# Substitutions in a minibinder against a Fis family transcriptional regulator

The starting design was a 63-residue minibinder modelled against a Fis family transcriptional regulator from a Deltaproteobacteria bacterium. All structures and outcomes were computed, so every effect on binding is a prediction.

Target sequence: MGHRSFACALIVVAACGTDPSGPGGGDDDDNPGAGEPAELMGITGAHNAVRADVDVEGMTWNTALAALATGFIADCAFEHSSSNERMGVAGFDYIGENLFSSGGFQPTGAQVTDAWASEKADYDYDSNSCNGVCGHYTQIVWRDSTDLGCAVKECNGGYIVSCEYGPGGNFNGQRPY

Starting binder sequence: MTTVYVYIEKDLVIIEFSFDDDEDLERDNGKDITLLVDKEEFKKIKKELKKAGLKPKYRKMKQ

This is the structural model for those sequences.
Amino acid sequence: MGHRSFACALIVVAACGTDPSGPGGGDDDDNPGAGEPAELMGITGAHNAVRADVDVEGMTWNTALAALATGFIADCAFEHSSSNERMGVAGFDYIGENLFSSGGFQPTGAQVTDAWASEKADYDYDSNSCNGVCGHYTQIVWRDSTDLGCAVKECNGGYIVSCEYGPGGNFNGQRPY
Amino acid sequence: MTTVYVYIEKDLVIIEFSFDDDEDLERDNGKDITLLVDKEEFKKIKKELKKAGLKPKYRKMKQ
């Protein structure tokens, strides 16, 4: 019984009519998200807002990481790439990865980021412990991560989003910031 | 072992899957995944969780 196959089967049945939020503001002077695909526009800014809440320097969009993410989700498998596929590529020794899926609607970059960042509520910084799933949040706020790149793909009635982070975070026993 | 957490808010449901992975003890290599669905789609997912023998842990959305 493959746990990865189970997760993939669940995602393909999703359908949803919820409308995402409207477009964000037009101009950004430093534009750390330059190069984002239209489908995920604002995802770098959304990540950086979460990082700013904990006084961590913002990240910059990285097209090599985005290309890696595109390749990882190209076959509509909703499972993480292997650690080996994320080592020594795109100019980083190790690359972190967050996965998201929605059903029946195309997610915005803000919706993806907000769903992951909501894990902060289950994360206890003082003990560096988690009462649930927290790894997507801790990767978003991982201080030493400097770059992200993401991709989205429509897959049989749903959407898969992958974000790749360089350098990757979430080392066991270490706080993100 | 797979643990499933379900957070229900208004019109949307967040489902988080936590998978055991003992391949990389140095890093939490991000085996966890997040789903976002409406309540109608969640009914379908509940059926699939039951087929897989997975009982979700229902959690309150934190503010």

The binder's third strand paired through its backbone with target Leu99 and Ser101, while Ile33, Leu35 and Leu36 met hydrophobic target side chains. The preceding loop ran past target His80, Tyr94 and Asn170 to Asn172. Elsewhere, Phe17 and the binder's helix covered target Phe6 and Leu10, and Arg59 and Lys62 formed salt bridges with target Asp122.

Each mutant was made from the best design so far, the incumbent, and compared with it. Residues not marked as the target's belong to the binder.

## 1. V37S/R59F

Predicted affinity after V37S/R59F stood far below that of the incumbent. Val37, in the third strand, had only grazed target Gly103, whereas Arg59 had formed a salt bridge with target Asp122 and a hydrogen bond to the target's Asn131 backbone. Phenylalanine can do neither, and serine favors strands less than valine does. Either could have mattered, but the mutant could not be placed reliably on the target.

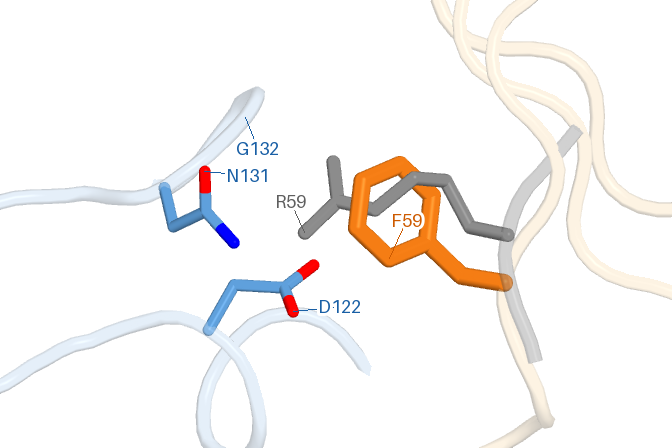
R59F near target Asp122, Asn131 and Gly132, with the old side chain gray, the new one orange and target residues blue. These views use one predicted model apiece and draw its polar contacts as dashes; the discussion ignores those that don't recur across predictions.

## 2. D28N

Were D28N adopted, the target would be expected to be held much more weakly. Loop residue Asp28 had bonded backbone to backbone with target Asn170, an interaction also open to asparagine. The mutant had no dependable binding geometry, and the contacts did not explain why.

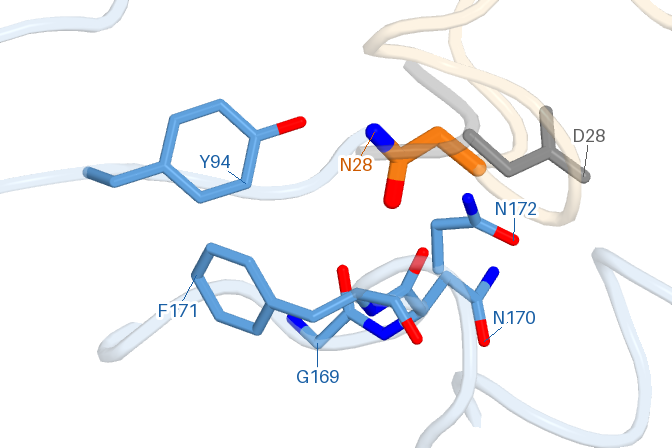
D28N beside target Tyr94 and Gly169 to Asn172.

## 3. Y5S

In this model, Y5S appeared to leave the binder worse at binding the target. Tyr5, in the first strand, had lain against target Gly132 and Val133, which serine scarcely reached. New contacts from Thr3 and Asp32 apparently did not replace the ring's broad surface.

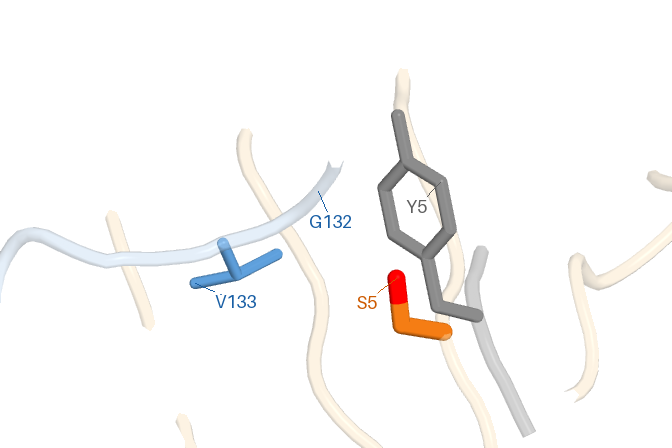
Y5S beside target Gly132 and Val133.

## 4. E26Q/E48D

With E26Q/E48D, predicted binding weakened sharply. Gln26 rested against target Phe171 but lacked Glu26's backbone bond to target Asn172, and the bond from Asp28 to target Asn170 also disappeared. In the helix, the shorter Asp48 lost Glu48's contact with target Leu10. A displaced loop was a plausible cause, although the substitutions were not separated.

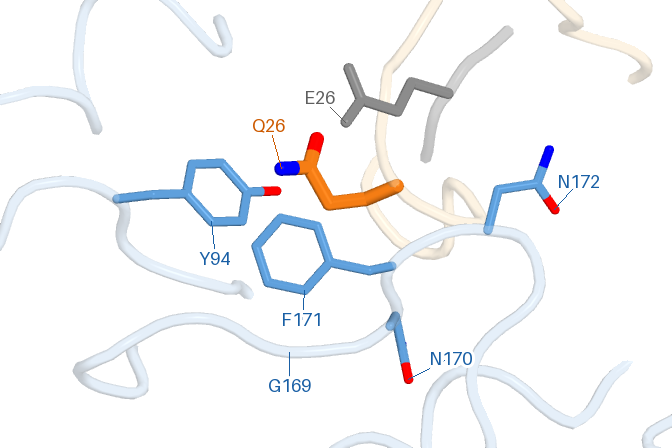
E26Q near target Tyr94 and Gly169 to Asn172, with the old binder superimposed on the new pose.

## 5. G30N/L36V

Modelled affinity after G30N/L36V stood above that of the incumbent, and this mutant replaced it. In the loop, Gly30's backbone bond to target His80 gave way to a hydrogen bond from Asn30 to target Tyr94. Val36 kept the leucine's contacts with target Phe100, Ser101 and Phe105 and added a backbone bond to target Gly103. Either the new amide or the extended strand pairing could have helped.

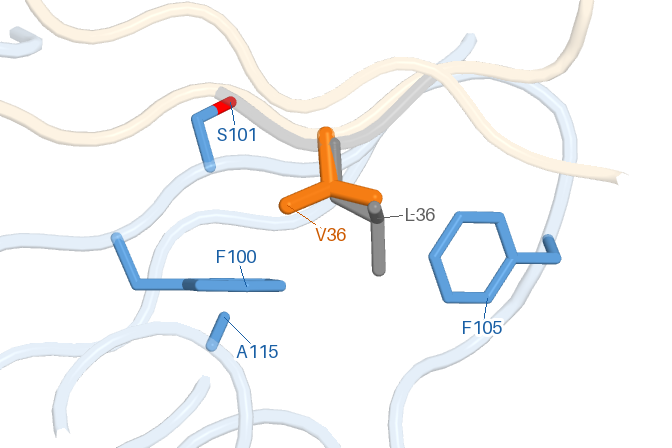
L36V among target Phe100, Ser101, Phe105 and Ala115.

## 6. E16N/F17L

Adopting E16N/F17L would, by prediction, greatly loosen the hold on the target. In the second strand, Asn16 removed the like-charge pairing of Glu16 with target Glu119, but also the packing against that residue. Leu17 lost Phe17's contact with target Leu10 and merely brushed target Val133. The lost packing may have outweighed any electrostatic relief.

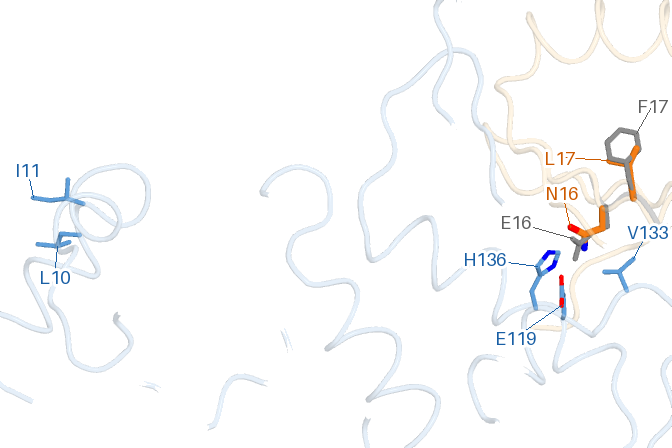
E16N/F17L with target Leu10, Ile11, Glu119, Val133 and His136.

## 7. K31S/K62S

K31S/K62S appeared to make the modelled binder worse at binding. Lys31 and Ser31 both skimmed target His80, and Ser62 lost the faint contact that Lys62 had with target Ala121 in the incumbent. These small changes explained little, though removing positive charge near target Glu119 and Asp122 may have contributed.

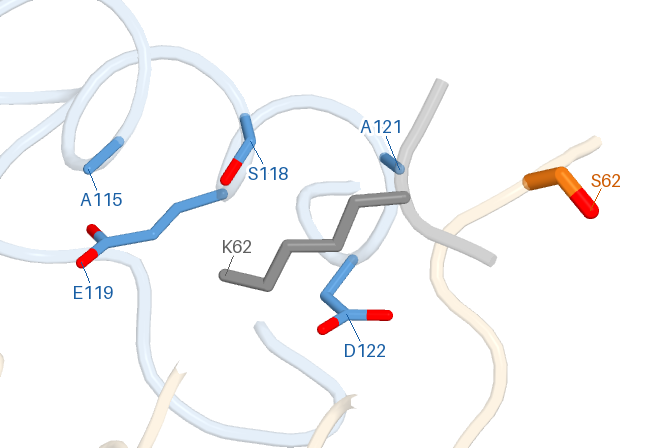
K62S near target Ala115, Ser118, Glu119, Ala121 and Asp122.

## 8. D28N/N30G

With D28N/N30G, computed binding fell steeply. Asn28 kept the backbone bond to target Asn170, but Gly30 lost the hydrogen bond to target Tyr94 and hardly met target His80. As in mutant 2, Asn28 fared badly alongside Gly30, perhaps because glycine left the loop more flexible and less well anchored.

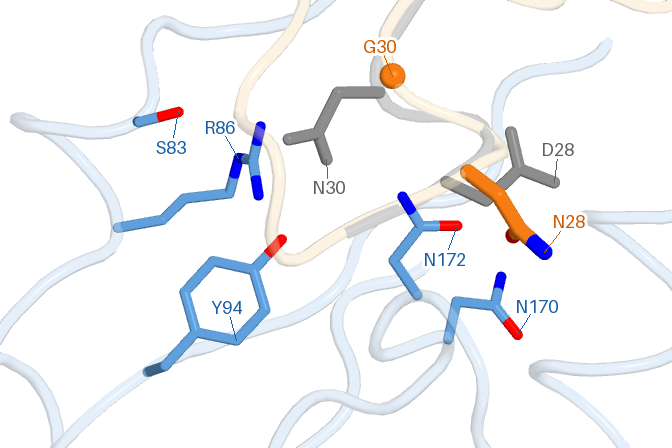
D28N/N30G with target Ser83, Arg86, Tyr94, Asn170 and Asn172.

## 9. V36L

Predicted affinity after V36L stood about level with that of the incumbent, so Val36 was retained. Leucine made the same contacts with target Phe100 and Phe105 and the same backbone bonds to target Ser101 and Gly103. Either aliphatic residue evidently suited this aromatic patch, which pointed to Asn30 as the source of the gain in mutant 5.

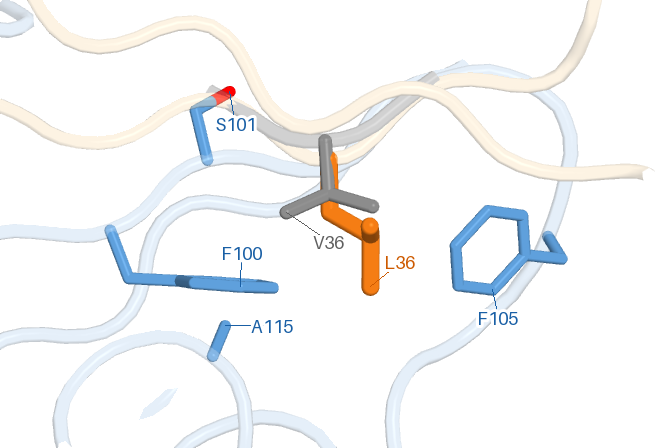
V36L among target Phe100, Ser101, Phe105 and Ala115.

## 10. D38T

With D38T adopted, the target was expected to be held more tightly, and the mutant became the incumbent. Asp38, in the third strand, had made only glancing contact with target Gly103 and Gly104. Thr38 bonded backbone to backbone with the former and lay against the latter. Beta-branched threonine favors an extended conformation, which probably helped prolong the pairing.

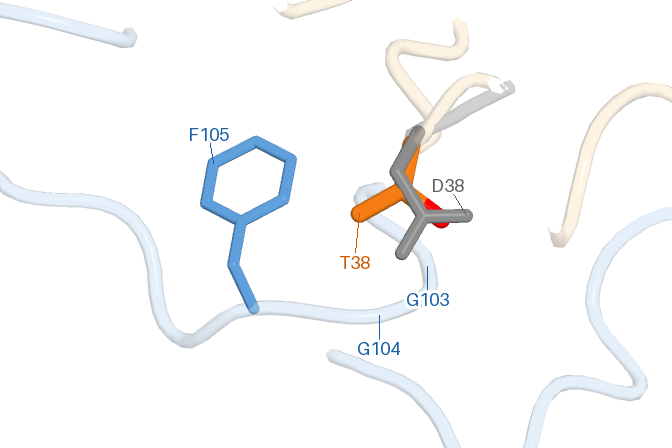
D38T beside target Gly103, Gly104 and Phe105.

## 11. E48D/Q63H

In this model, E48D/Q63H left the binder no better or worse at binding, and it was not kept. Asp48 again lost contact with target Leu10, while neither residue at terminal position 63 engaged the target consistently. This tolerance suggested that E26Q had caused the loss in mutant 4, albeit in a different background.

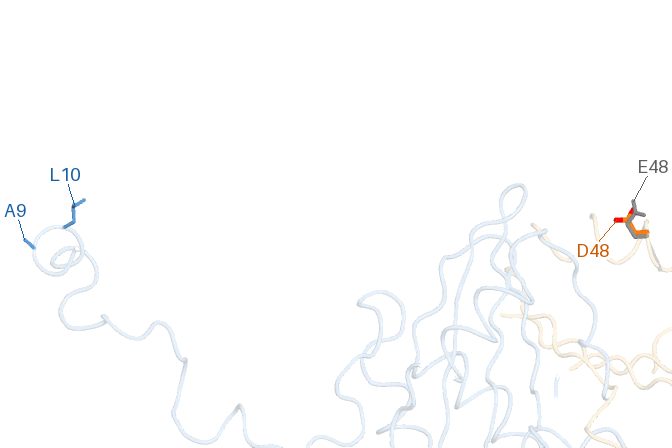
E48D near target Ala9 and Leu10.

## 12. D28N/D32Q

With D28N/D32Q, predicted binding improved, and both substitutions were carried forward. Asn28 kept its backbone bond to target Asn170 and added packing and further hydrogen bonding there, though the bond to target Asn172 lapsed. Gln32, in the third strand, retained Asp32's contacts with target His80 and Val133, exchanging a backbone bond to target His136 for packing against that residue and target Gly135. Asp24 also engaged target Ser83.

Neutral amides can both donate and accept hydrogen bonds and are easier to bury than carboxylates. Neither substitution could be credited alone, however. Given mutants 2 and 8, Asn28 seemed to depend on its neighbors, possibly Asn30, Gln32 or both.

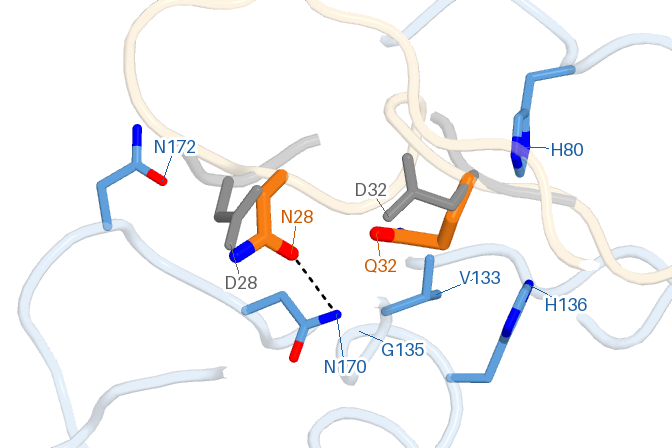
D28N/D32Q with target His80, Val133, Gly135, His136, Asn170 and Asn172.

## 13. E26S/T34V

Computed affinity after E26S/T34V stood below that of the incumbent. Ser26 moved against target Cys130, and both it and Leu25 lost their backbone bonds to target Asn172. In the third strand, Val34 met target Trp116 and His136 but lacked Thr34's hydrogen bonds to target His136 and the target's Leu99 backbone. The loop disruption recalled mutant 4, though either substitution could have contributed.

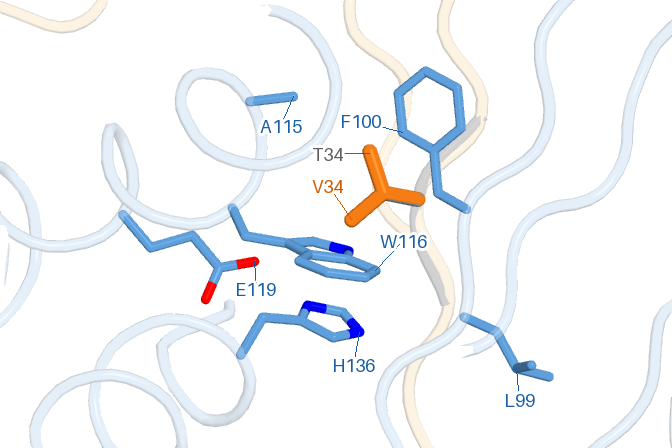
T34V among target Leu99, Phe100, Ala115, Trp116, Glu119 and His136.

## 14. Y7A/R27K

Were Y7A/R27K adopted, the predicted hold on the target would be weaker. Ala7, in the first strand, could not reproduce Tyr7's hydrogen bond to target Asp122. In the loop, Lys27 still lay against target Tyr94 and Phe171 but lost Arg27's contact with target Asn170. Either the missing hydroxyl or the loss of the broad guanidinium group might have been responsible.

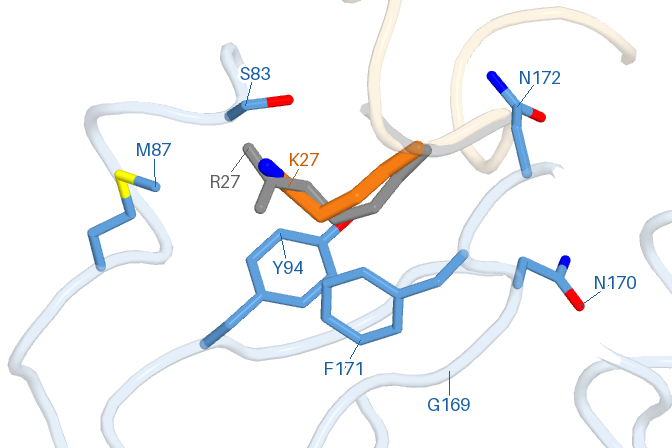
R27K with target Ser83, Met87, Tyr94 and Gly169 to Asn172.

## 15. T34L

T34L appeared to leave the modelled binder about as good at binding as before, and Thr34 stayed. Leucine gave up the bonds to target Leu99 and His136, kept that to target Ser101, and nestled against target Phe100, Ala115 and Trp116. Hydrophobic packing plausibly offset the lost bonds. The threonine hydroxyl was therefore dispensable, making E26S a likelier, though unproven, cause of the decline in mutant 13.

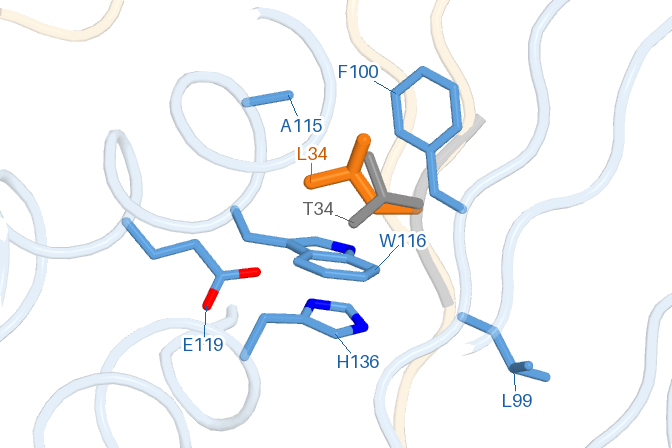
T34L among target Leu99, Phe100, Ala115, Trp116, Glu119 and His136.

## 16. N30H/I45T

With N30H/I45T, modelled binding weakened. In this incumbent, Asn30 hydrogen-bonded to target Arg4, Ser83 and Arg86 and lay against target His80. His30 kept only a slight contact with the last, perhaps because its ring fitted the polar site poorly. In the helix, the smaller, more polar Thr45 lost Ile45's contact with target Leu10, offering a second explanation.

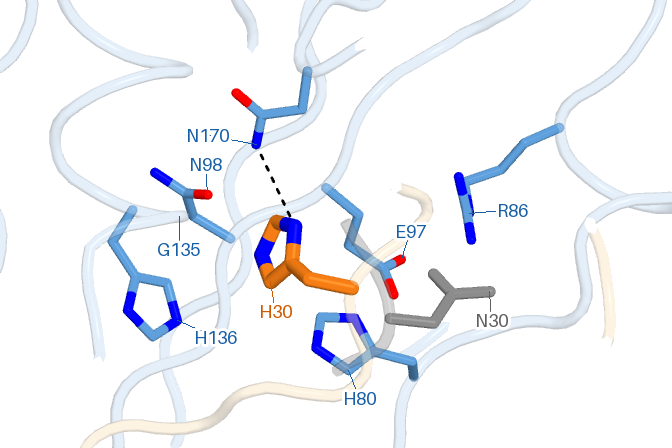
N30H with target His80, Arg86, Glu97, Asn98, Gly135, His136 and Asn170.

## 17. F19N/L54K

Predicted affinity after F19N/L54K stood far below that of the incumbent. Phe19, in the second strand, had rested against target Arg4, and Leu54, in a loop, against target Phe6. Neither polar replacement maintained contact. The pair probably stripped nonpolar cover from the target's N-terminal helix and may also have disturbed the binder's core.

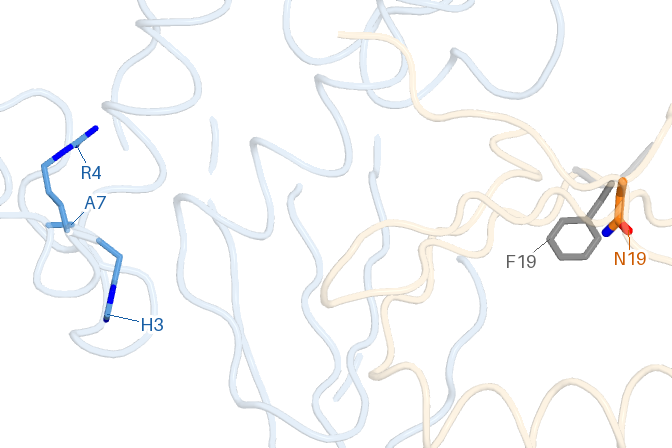
F19N near target His3, Arg4 and Ala7.

## 18. F17I/N29H

Adopting F17I/N29H would be expected to leave the target much more weakly held. Ile17 lost Phe17's contacts with target Ala7 and Leu10, echoing Leu17 in mutant 6. In the loop, His29 bonded to target Ser83 but surrendered Asn29's contacts with target His80, Tyr94, Gln139 and Asn170. Both the aromatic packing and the amide's hydrogen bonds may have mattered.

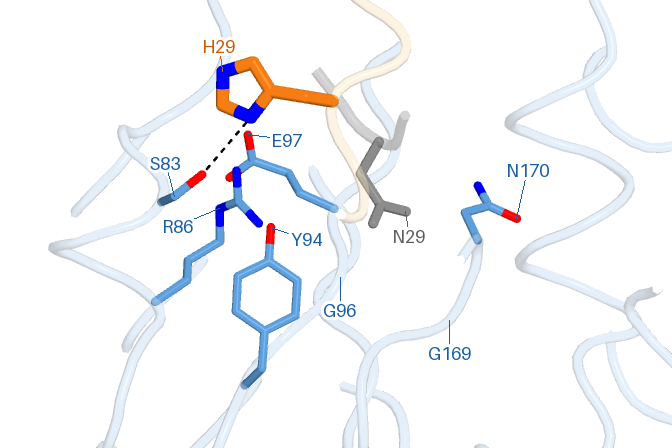
N29H with target Ser83, Arg86, Tyr94, Gly96, Glu97, Gly169 and Asn170.

## Final design and interface preferences

The best design was mutant 12, which carried D28N/G30N/D32Q/L36V/D38T. It had a confidently modelled interface and was predicted to bind far better than the starting design.

Final binder sequence: MTTVYVYIEKDLVIIEFSFDDDEDLERNNNKQITLVVTKEEFKKIKKELKKAGLKPKYRKMKQ

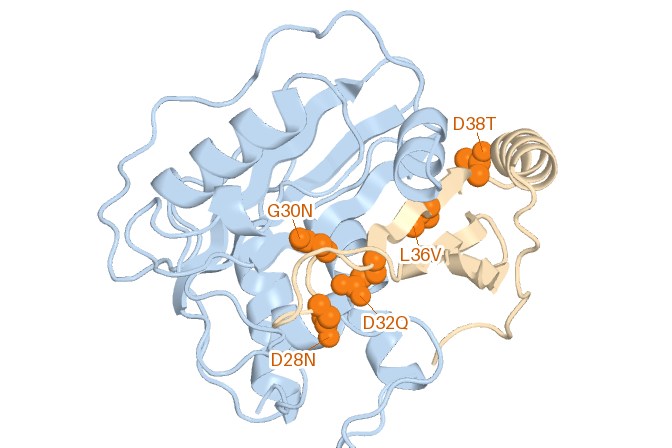
The final complex, with the target pale blue, the binder pale orange and side chains differing from the start as orange spheres.

The predictions favored a third strand paired along target Leu99 to Gly103, with threonine at binder position 38, valine or leucine at 36, and threonine or leucine at 34. In and beside the loop, they favored neutral amides together: Asn28, Asn29, Asn30 and Gln32, facing the polar surface around target His80, Arg86, Tyr94 and Asn170. Glu26, with its backbone bond to target Asn172, appeared worth keeping.

Large nonpolar surfaces were also favored, with Tyr5 over target Gly132 and Val133, and Phe17, Phe19, Ile45 and Leu54 against the target's N-terminal helix. Near target Asp122, the preferred designs kept the hydrogen-bond donor Tyr7 and the basic Arg59 and Lys62. Apart from Tyr5, these residues were changed only in pairs, so their individual importance remained uncertain.

The predictions argued against shrinking the nonpolar side chains or making them polar, against histidine at position 29 or 30, and against Asn28 combined with Gly30.